# Reading an antibody interface with a Vibrio helix-turn-helix domain protein

Target, a helix-turn-helix domain protein from Vibrio: MKTNEHEQQSEPLYISDEQIRDLLDISQPTLWRLTKNGGLPESISGMRGKRPYAKFKAWAIERGMMTATQFLRL

Starting binder, an antibody Fv: VH: EVQLVESGGGLVQPGGSLRLSCAASGFNFSHFIMNWVRQAPGKGLEWVGQIYTQSGITTTHYAESVKGRFTISRDDSKNSLYLQMNSLKTEDTAVYYCARSKVLIKNLNYWGQGTTVTVSS VL: DIVMTQTPLSLSVTPGQPASISCKSSQSLVNIYDIILLNWVLQKPGQSPQRLIYEASTRASGVPDRFSGSGSGTDFTLKISRVEAEDVGVYYCMQGLSRITFGQGTKLEIK

Co-folded model of the target and the binder:
């Protein structure tokens, strides 16, 4: 019997500004504005242009910008 | 690296049917809204319709000028977009482009080369 | 549907001179995330359309900086600071806020 199929797969630790811009089809100024005023997770301290992947994923799903299914197919 | 290649254009008589295809590569096809846009000879761009599939649910939208006559479909396993055109009219004569956009931000950020449909007696 | 109105519909420009194209929308193109969903598309002779400007003012990759876009709410402008021969073609504004609609196009020619 089976209700779950589980493959060993780890998500990335971080996601770059470039990757976010490509995923959302937005400009860098829009990315900064969403960070400042839109709740987009900030860059990791000491890692310029890198953001926590898990926080970005949660943010994007919560705000309706992406779906969980889209992240599974990444 | 992104490529969109349309095919299936040709000459057809009024009242006839034609099926266009668009082959996609270089991106995750299932993540995008796919669009058909047409351009009649010497005229501007006209959006024809779009298709998006999310979690097994497919949603299509059509311009009023083609509703009921055109059907958009996609096969994500083949990275392919289709346009079935029925009850063709001479005013459907155009170059047909496929183009992709994101769900939230509907910017047509990549376009194919187009395929020509001529509806003439 | 959101109506997009371009002026002029045709423009003839001496090389090296500026050009300006207006686009007006029947309603605001700003979404709930404060993103302006106005694009400019260029179709050069014999070619398929290509994205030129997005978010009203952001140049797509590879677009020369002589192209600039501006505007707010319902009024938008595309400017070319010094027109070159390669800029010939038809320019369309396009909105992506709802069902995609295009302006009528502006044909740019060299005098």
């Amino acid at each position: 019997m089976k209700t779950n199929e589980h493959e060993q797969q780890s998500e990335p630790l971080y996601i770059s500004d470039e990757q976010i811009r490509d995923l959302l089809d937005i400009s860098q100024p829009t990315l900064w504005r969403l960070t400042k005023n839109g709740g987009l997770p900030e860059s990791i301290s000491g890692m310029r242009g890198k953001r926590p992947y898990a926080k970005f994923k949660a943010w994007a799903i919560e705000r309706g910008m992406m779906t969980a299914t889209q992240f599974l197919r990444l | 690296e992104v490529q969109l290649v349309e095919s299936g254009g040709g000459l057809v008589q009024p009242g006839g049917s034609l099926r266009l295809s668009c082959a996609a590569s270089g991106f995750n096809f299932s993540h995008f809204i796919m669009n058909w846009v047409r351009q009649a000879p010497g005229k501007g761009l006209e959006w024809v319709g779009q298709i998006y599939t999310q979690s097994g649910i497919t949603t299509t939208h059509y311009a009023e000028s083609v509703k009921g006559r055109f059907t958009i479909s996609r096969d994500d396993s083949k990275n392919s977009l289709y346009l079935q055109m029925n009850s063709l009219k001479t005013e459907d004569t155009a170059v047909y482009y496929c183009a992709r956009s994101k769900v939230l931000i509907k910017n047509l950020n990549y376009w194919g080369q187009g395929t020509t449909v001529t509806v003439s007696s | 549907d959101i109506v997009m109105t371009q002026t002029p519909l045709s423009l003839s420009v001496t090389p090296g001179q500026p050009a300006s194209i207006s686009c007006k929308s029947s309603q605001s193109l700003v979404n709930i995330y404060d993103i302006i969903l106005l694009n400019w598309v260029l179709q050069k002779p014999g070619q398929s359309p290509q994205r030129l400007i997005y978010e009203a003012s952001t140049r797509a990759s590879g677009v020369p900086d002589r192209f600039s876009g501006s505007g707010s709410g319902t009024d938008f402008t595309l400017k070319i600071s010094r027109v070159e021969a390669e800029d010939v073609g038809v320019y369309y504004c396009m909105q992506g806020l709802s069902r995609i609609t295009f302006g009528q196009g502006t044909k740019l020619e060299i005098k």

Binder residues carry H: for the heavy chain or L: for the light chain, and target residues have no prefix. Numbering runs sequentially along each chain.

The site spans helices and loops. At the start, CDR-H3 and the light chain meet around D25, the light chain also covers S27 and T30, and both chains touch M65. CDR-H1 and CDR-H2 face the stretch from T67 to R73.

All structures and binding effects here are computed, not measured. Each mutant is built on and compared with the reference, the best design so far.

## Mutant 1

Consider Y to H at position L:54. Does it raise, lower, or preserve binding?

Prediction: It roughly preserves binding, and the reference stays.

The framework tyrosine rests against S27, whereas the smaller histidine only grazes D25 and S27. Elsewhere, contacts shift both ways: L:Y33, for example, trades a hydrogen bond to the R63 backbone for packing against L34 and G38. The gains and losses may cancel.

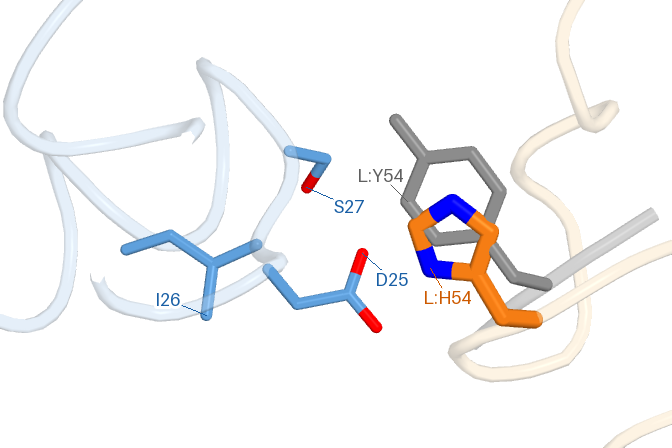
Y to H at position L:54, with the old side chain gray, the new one orange, and target D25, I26 and S27 blue. Each close-up shows one of several predicted models, with close polar atoms joined by dashes; the text follows the consensus of the predictions, so the two can differ.

## Mutant 2

If we introduce S to D at position H:55, should we expect the binder to improve?

Prediction: Yes, a large improvement is expected. This becomes the reference.

In CDR-H2, serine's hydrogen bond to T69 gives way to aspartate packing against T67. Among other shifts, H:Y52 gains a hydrogen bond to Q70. A negative charge may suit the start of the helix near A68, since a helix's amino end carries partial positive charge.

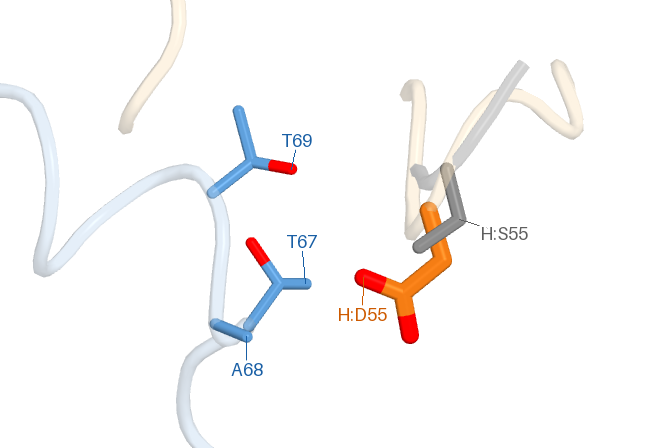
S to D at position H:55 beside target T67, A68 and T69, with the old binder laid onto the new pose.

## Mutant 3

A mutant combines D to I at position H:55, L to V at H:104 and E to N at L:55. Is it better, worse, or a tie?

Prediction: Far worse.

In the reference, H:D55 touches T67, H:L104 lies against M65, and L:E55 hydrogen-bonds to S27 and T30. The mutant cannot be placed reliably on the target. Two negative charges vanish and a hydrophobic side chain shortens, but their effects cannot be separated.

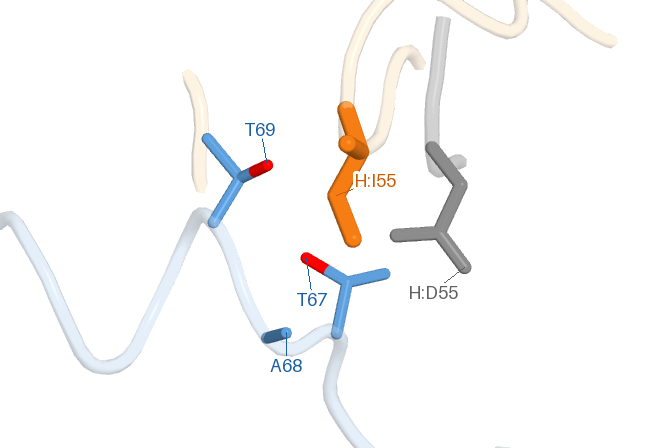
D to I at position H:55 beside target T67, A68 and T69, with the mutant laid onto the reference pose.

## Mutant 4

Does E to D at position L:55 represent an improvement in binding?

Prediction: No, a large regression.

This CDR-L2 glutamate hydrogen-bonds to T30 and to both the side chain and backbone of S27. With aspartate, no dependable binding pose emerges. The charge is kept but the side chain is one carbon shorter, which suggests that reach matters.

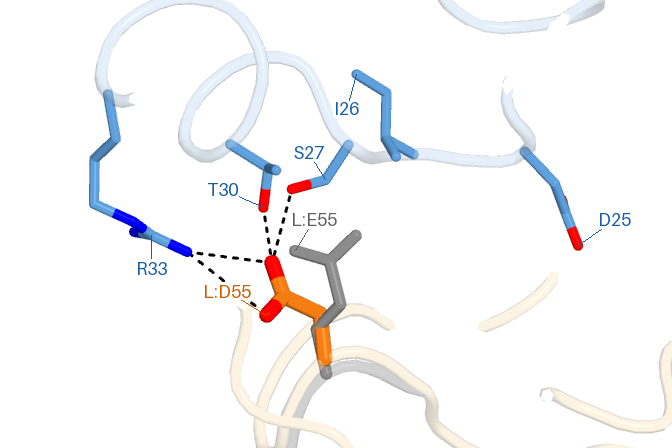
E to D at position L:55, with target S27, T30 and their neighbours.

## Mutant 5

Is Y to I at position L:33 an upgrade over the reference?

Prediction: No, it is a steep downgrade.

The CDR-L1 tyrosine lies against L34, G38 and M65. Isoleucine leaves the binder's placement uncertain. Hydrophobicity alone seems insufficient, perhaps because a branched side chain cannot cover this patch as a flat ring does.

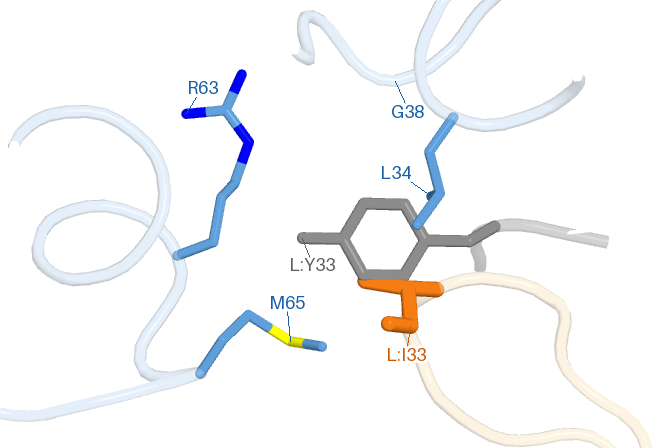
Y to I at position L:33, with target L34, G38, R63 and M65.

## Mutant 6

Would D to Y at position H:55, K to L at H:102 and Y to Q at L:33 together hurt binding?

Prediction: Yes, they are expected to hurt badly.

H:Y55 contacts T69 instead of T67, and H:Y52 loses its bond to Q70. In CDR-H3, H:L102 still touches L24 and D25 but cannot supply lysine's hydrogen bond to the L23 backbone. L:Q33 retains only M65. Any of these losses could contribute.

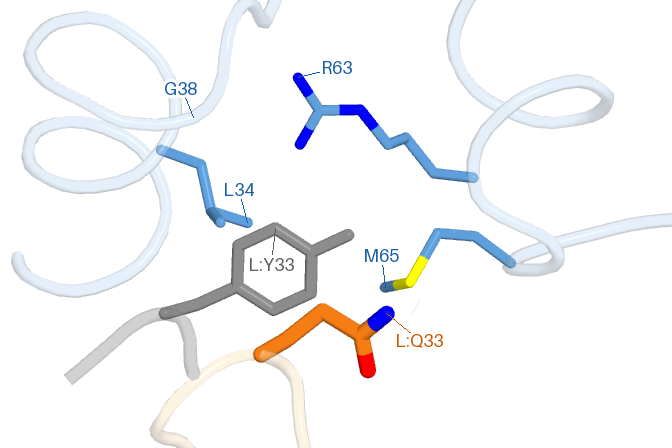
Y to Q at position L:33, with target L34, G38, R63 and M65.

## Mutant 7

Consider N to S at position H:107, Y to F at L:33 and T to A at L:58. Do they raise, lower, or preserve binding?

Prediction: They raise it. All three carry into the new reference.

Serine gives up a CDR-H3 hydrogen bond to D25, and alanine in CDR-L2 loses most of threonine's contact with S27. Phenylalanine keeps L34 and M65 but leaves G38. Although H:H31 gains contact with L74, these mostly thinner contacts do not explain the gain.

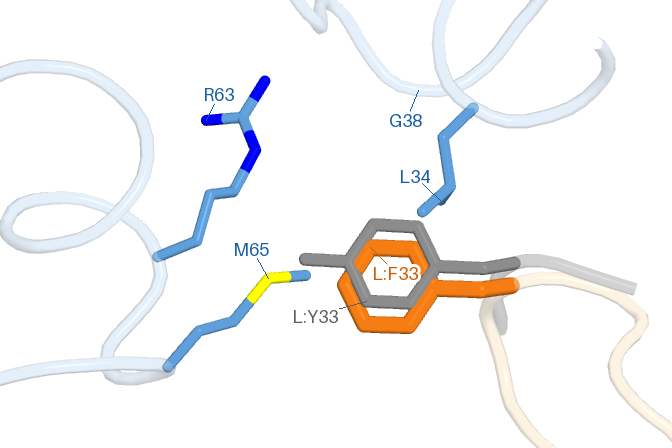
Y to F at position L:33, with target L34, G38, R63 and M65.

## Mutant 8

If we introduce N to H at position H:109, should we expect improvement?

Prediction: No, expect a sharp decline.

This CDR-H3 asparagine sits against D25 and hydrogen-bonds to it, while histidine hardly reaches it. Contacts from H:H31 to L74 and H:K102 to L24 also disappear. The bulkier ring probably cannot position a donor where the amide does.

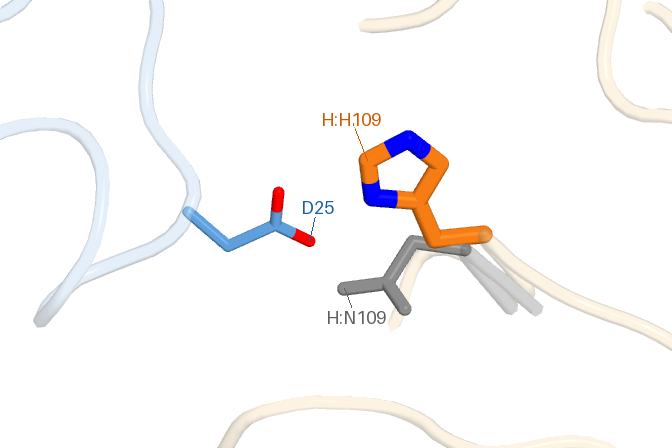
N to H at position H:109, with target D25.

## Mutant 9

Is D to L at position H:55 better, worse, or a tie?

Prediction: Far worse.

Leucine leaves T67 and only brushes T69, and a new hydrogen bond from H:S30 to R73 does not compensate. Leucine branches much as aspartate does, so the missing charge and polarity are a plausible cause.

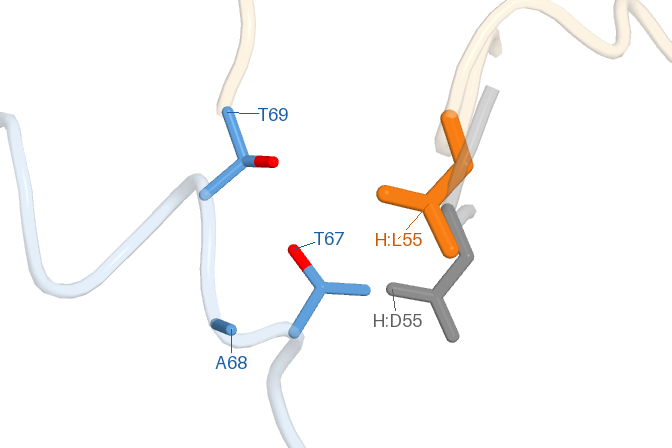
D to L at position H:55, with target T67, A68 and T69.

## Mutant 10

Does combining H to S at position H:31, Q to I at H:54 and I to P at L:100 improve binding?

Prediction: No, it is a regression.

In CDR-H1, serine still touches Q70 but loses histidine's bond to that residue's backbone and its contact with L74. H:I54 keeps little of glutamine's contact with T67, and H:Y52 loses its bond to Q70. Position L:100, in CDR-L3, has no consistent target contact either way.

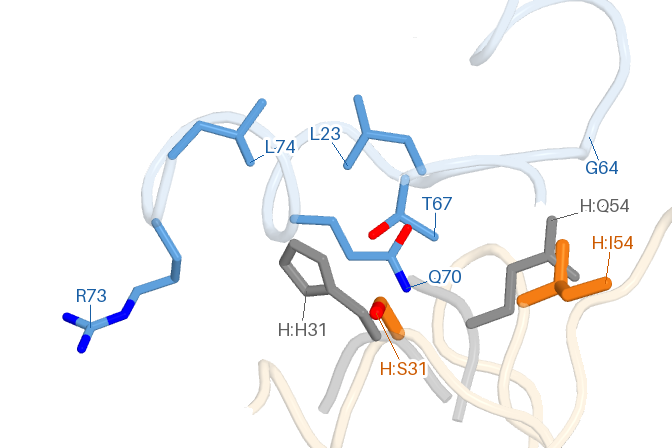
H to S at position H:31 and Q to I at H:54, with target residues including T67, Q70 and L74.

## Mutant 11

Is H to S at position H:31 alone an upgrade over the reference?

Prediction: No, it is a downgrade.

The Q70 backbone bond and L74 contact disappear again, probably because serine is too short. This replacement alone could account for the decline in mutant 10.

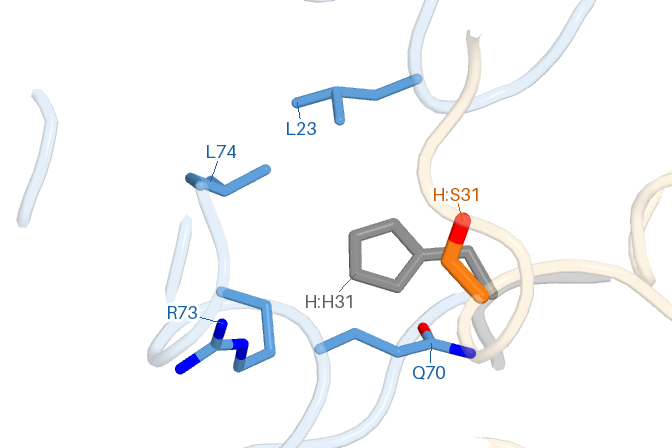
H to S at position H:31, with target L23, Q70, R73 and L74.

## Mutant 12

Would S to G at position H:30, Y to W at H:52 and D to L at H:55 hurt binding?

Prediction: Yes, severely.

Glycine loses serine's faint contact with Q70, tryptophan loses tyrosine's hydrogen bond to it, and leucine again leaves T67. Since leucine alone fares far worse, the cost of the other two replacements is unclear.

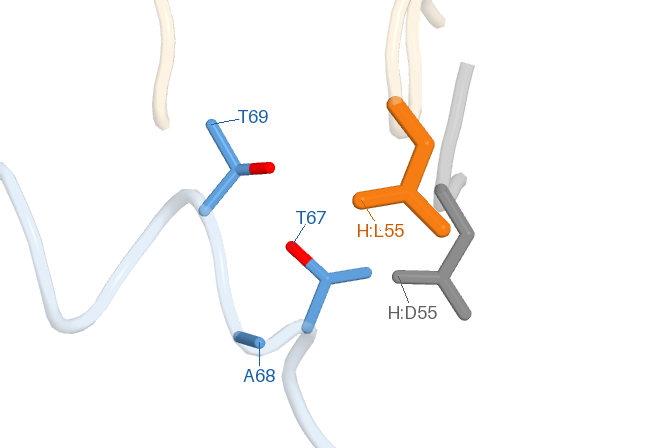
D to L at position H:55 in this combination, with target T67, A68 and T69.

## Mutant 13

Consider H to A at position H:31. Does it raise, lower, or preserve binding?

Prediction: It lowers it greatly.

Alanine loses both Q70 and L74 and merely skims R73. Other contacts rearrange: H:D55 moves from T67 to a hydrogen bond with T69, and CDR-H3 loses some packing against L24 and D25. Serine's milder penalty may reflect its remaining contact with Q70.

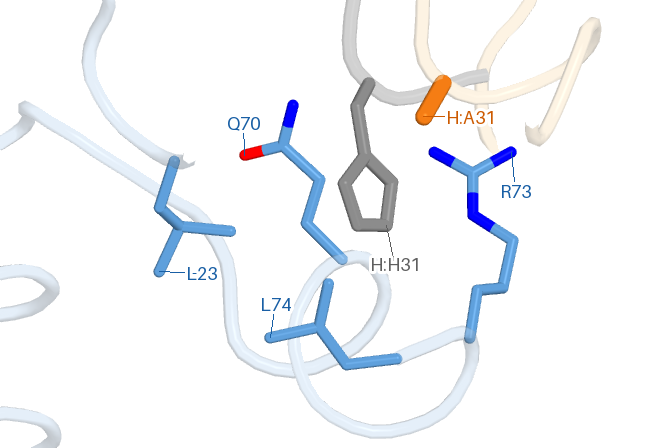
H to A at position H:31, with target L23, Q70, R73 and L74.

## Mutant 14

If we introduce E to S at position L:55, should the binder improve?

Prediction: No, expect a large decline.

No trustworthy pose is found, so the new contacts are unknown. Like aspartate, serine is probably too short to reproduce glutamate's bonds to S27 and T30, and it also lacks the charge.

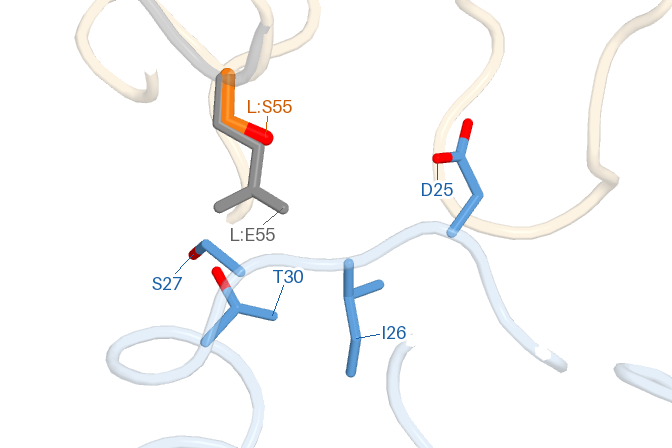
E to S at position L:55 near target S27 and T30, with the mutant laid onto the reference pose.

## Mutant 15

Is F to Y at position L:33 better, worse, or a tie?

Prediction: Better. This becomes the reference.

Both rings lie against L34 and M65, so the contacts do not explain the hydroxyl's benefit. The result suggests that mutant 7 owes its gain to H:S107, L:A58 or both.

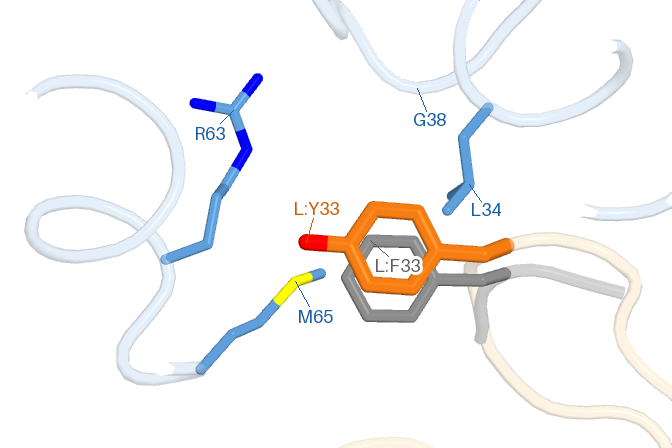
F to Y at position L:33, with target L34, G38, R63 and M65.

## What this target wants from a binder

The best design overall is mutant 15: VH: EVQLVESGGGLVQPGGSLRLSCAASGFNFSHFIMNWVRQAPGKGLEWVGQIYTQDGITTTHYAESVKGRFTISRDDSKNSLYLQMNSLKTEDTAVYYCARSKVLIKSLNYWGQGTTVTVSS VL: DIVMTQTPLSLSVTPGQPASISCKSSQSLVNIYDIILLNWVLQKPGQSPQRLIYEASARASGVPDRFSGSGSGTDFTLKISRVEAEDVGVYYCMQGLSRITFGQGTKLEIK

It carries S to D at position H:55, N to S at H:107 and T to A at L:58. Its interface is modelled with confidence, and it is predicted to bind far better than the start.

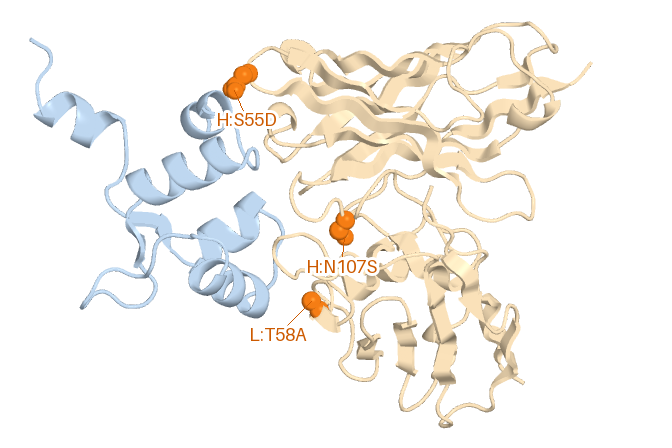
The final complex, with the target pale blue, the binder pale orange, and side chains that differ from the start as orange spheres.

The predictions favor glutamate's reach at L:55 for S27 and T30, and an aromatic ring at L:33, preferably tyrosine, against L34 and M65. They favor asparagine's compact amide at H:109 for D25 and histidine at H:31 for Q70. Aspartate is preferred at H:55, although it is not among the final model's main contacts.

The best model also keeps the L:R51 salt bridge to D25, hydrogen bonds from H:K102 to the L23 backbone and H:Y52 to Q70, and H:L104 against M65, though none is tested alone. Small side chains at H:107 and L:58 are favored as a pair, and L:54 tolerates histidine.

The predictions argue against shortening L:E55 or H:H31, removing the ring at L:33, putting a bulkier ring at H:109, or making H:55 hydrophobic.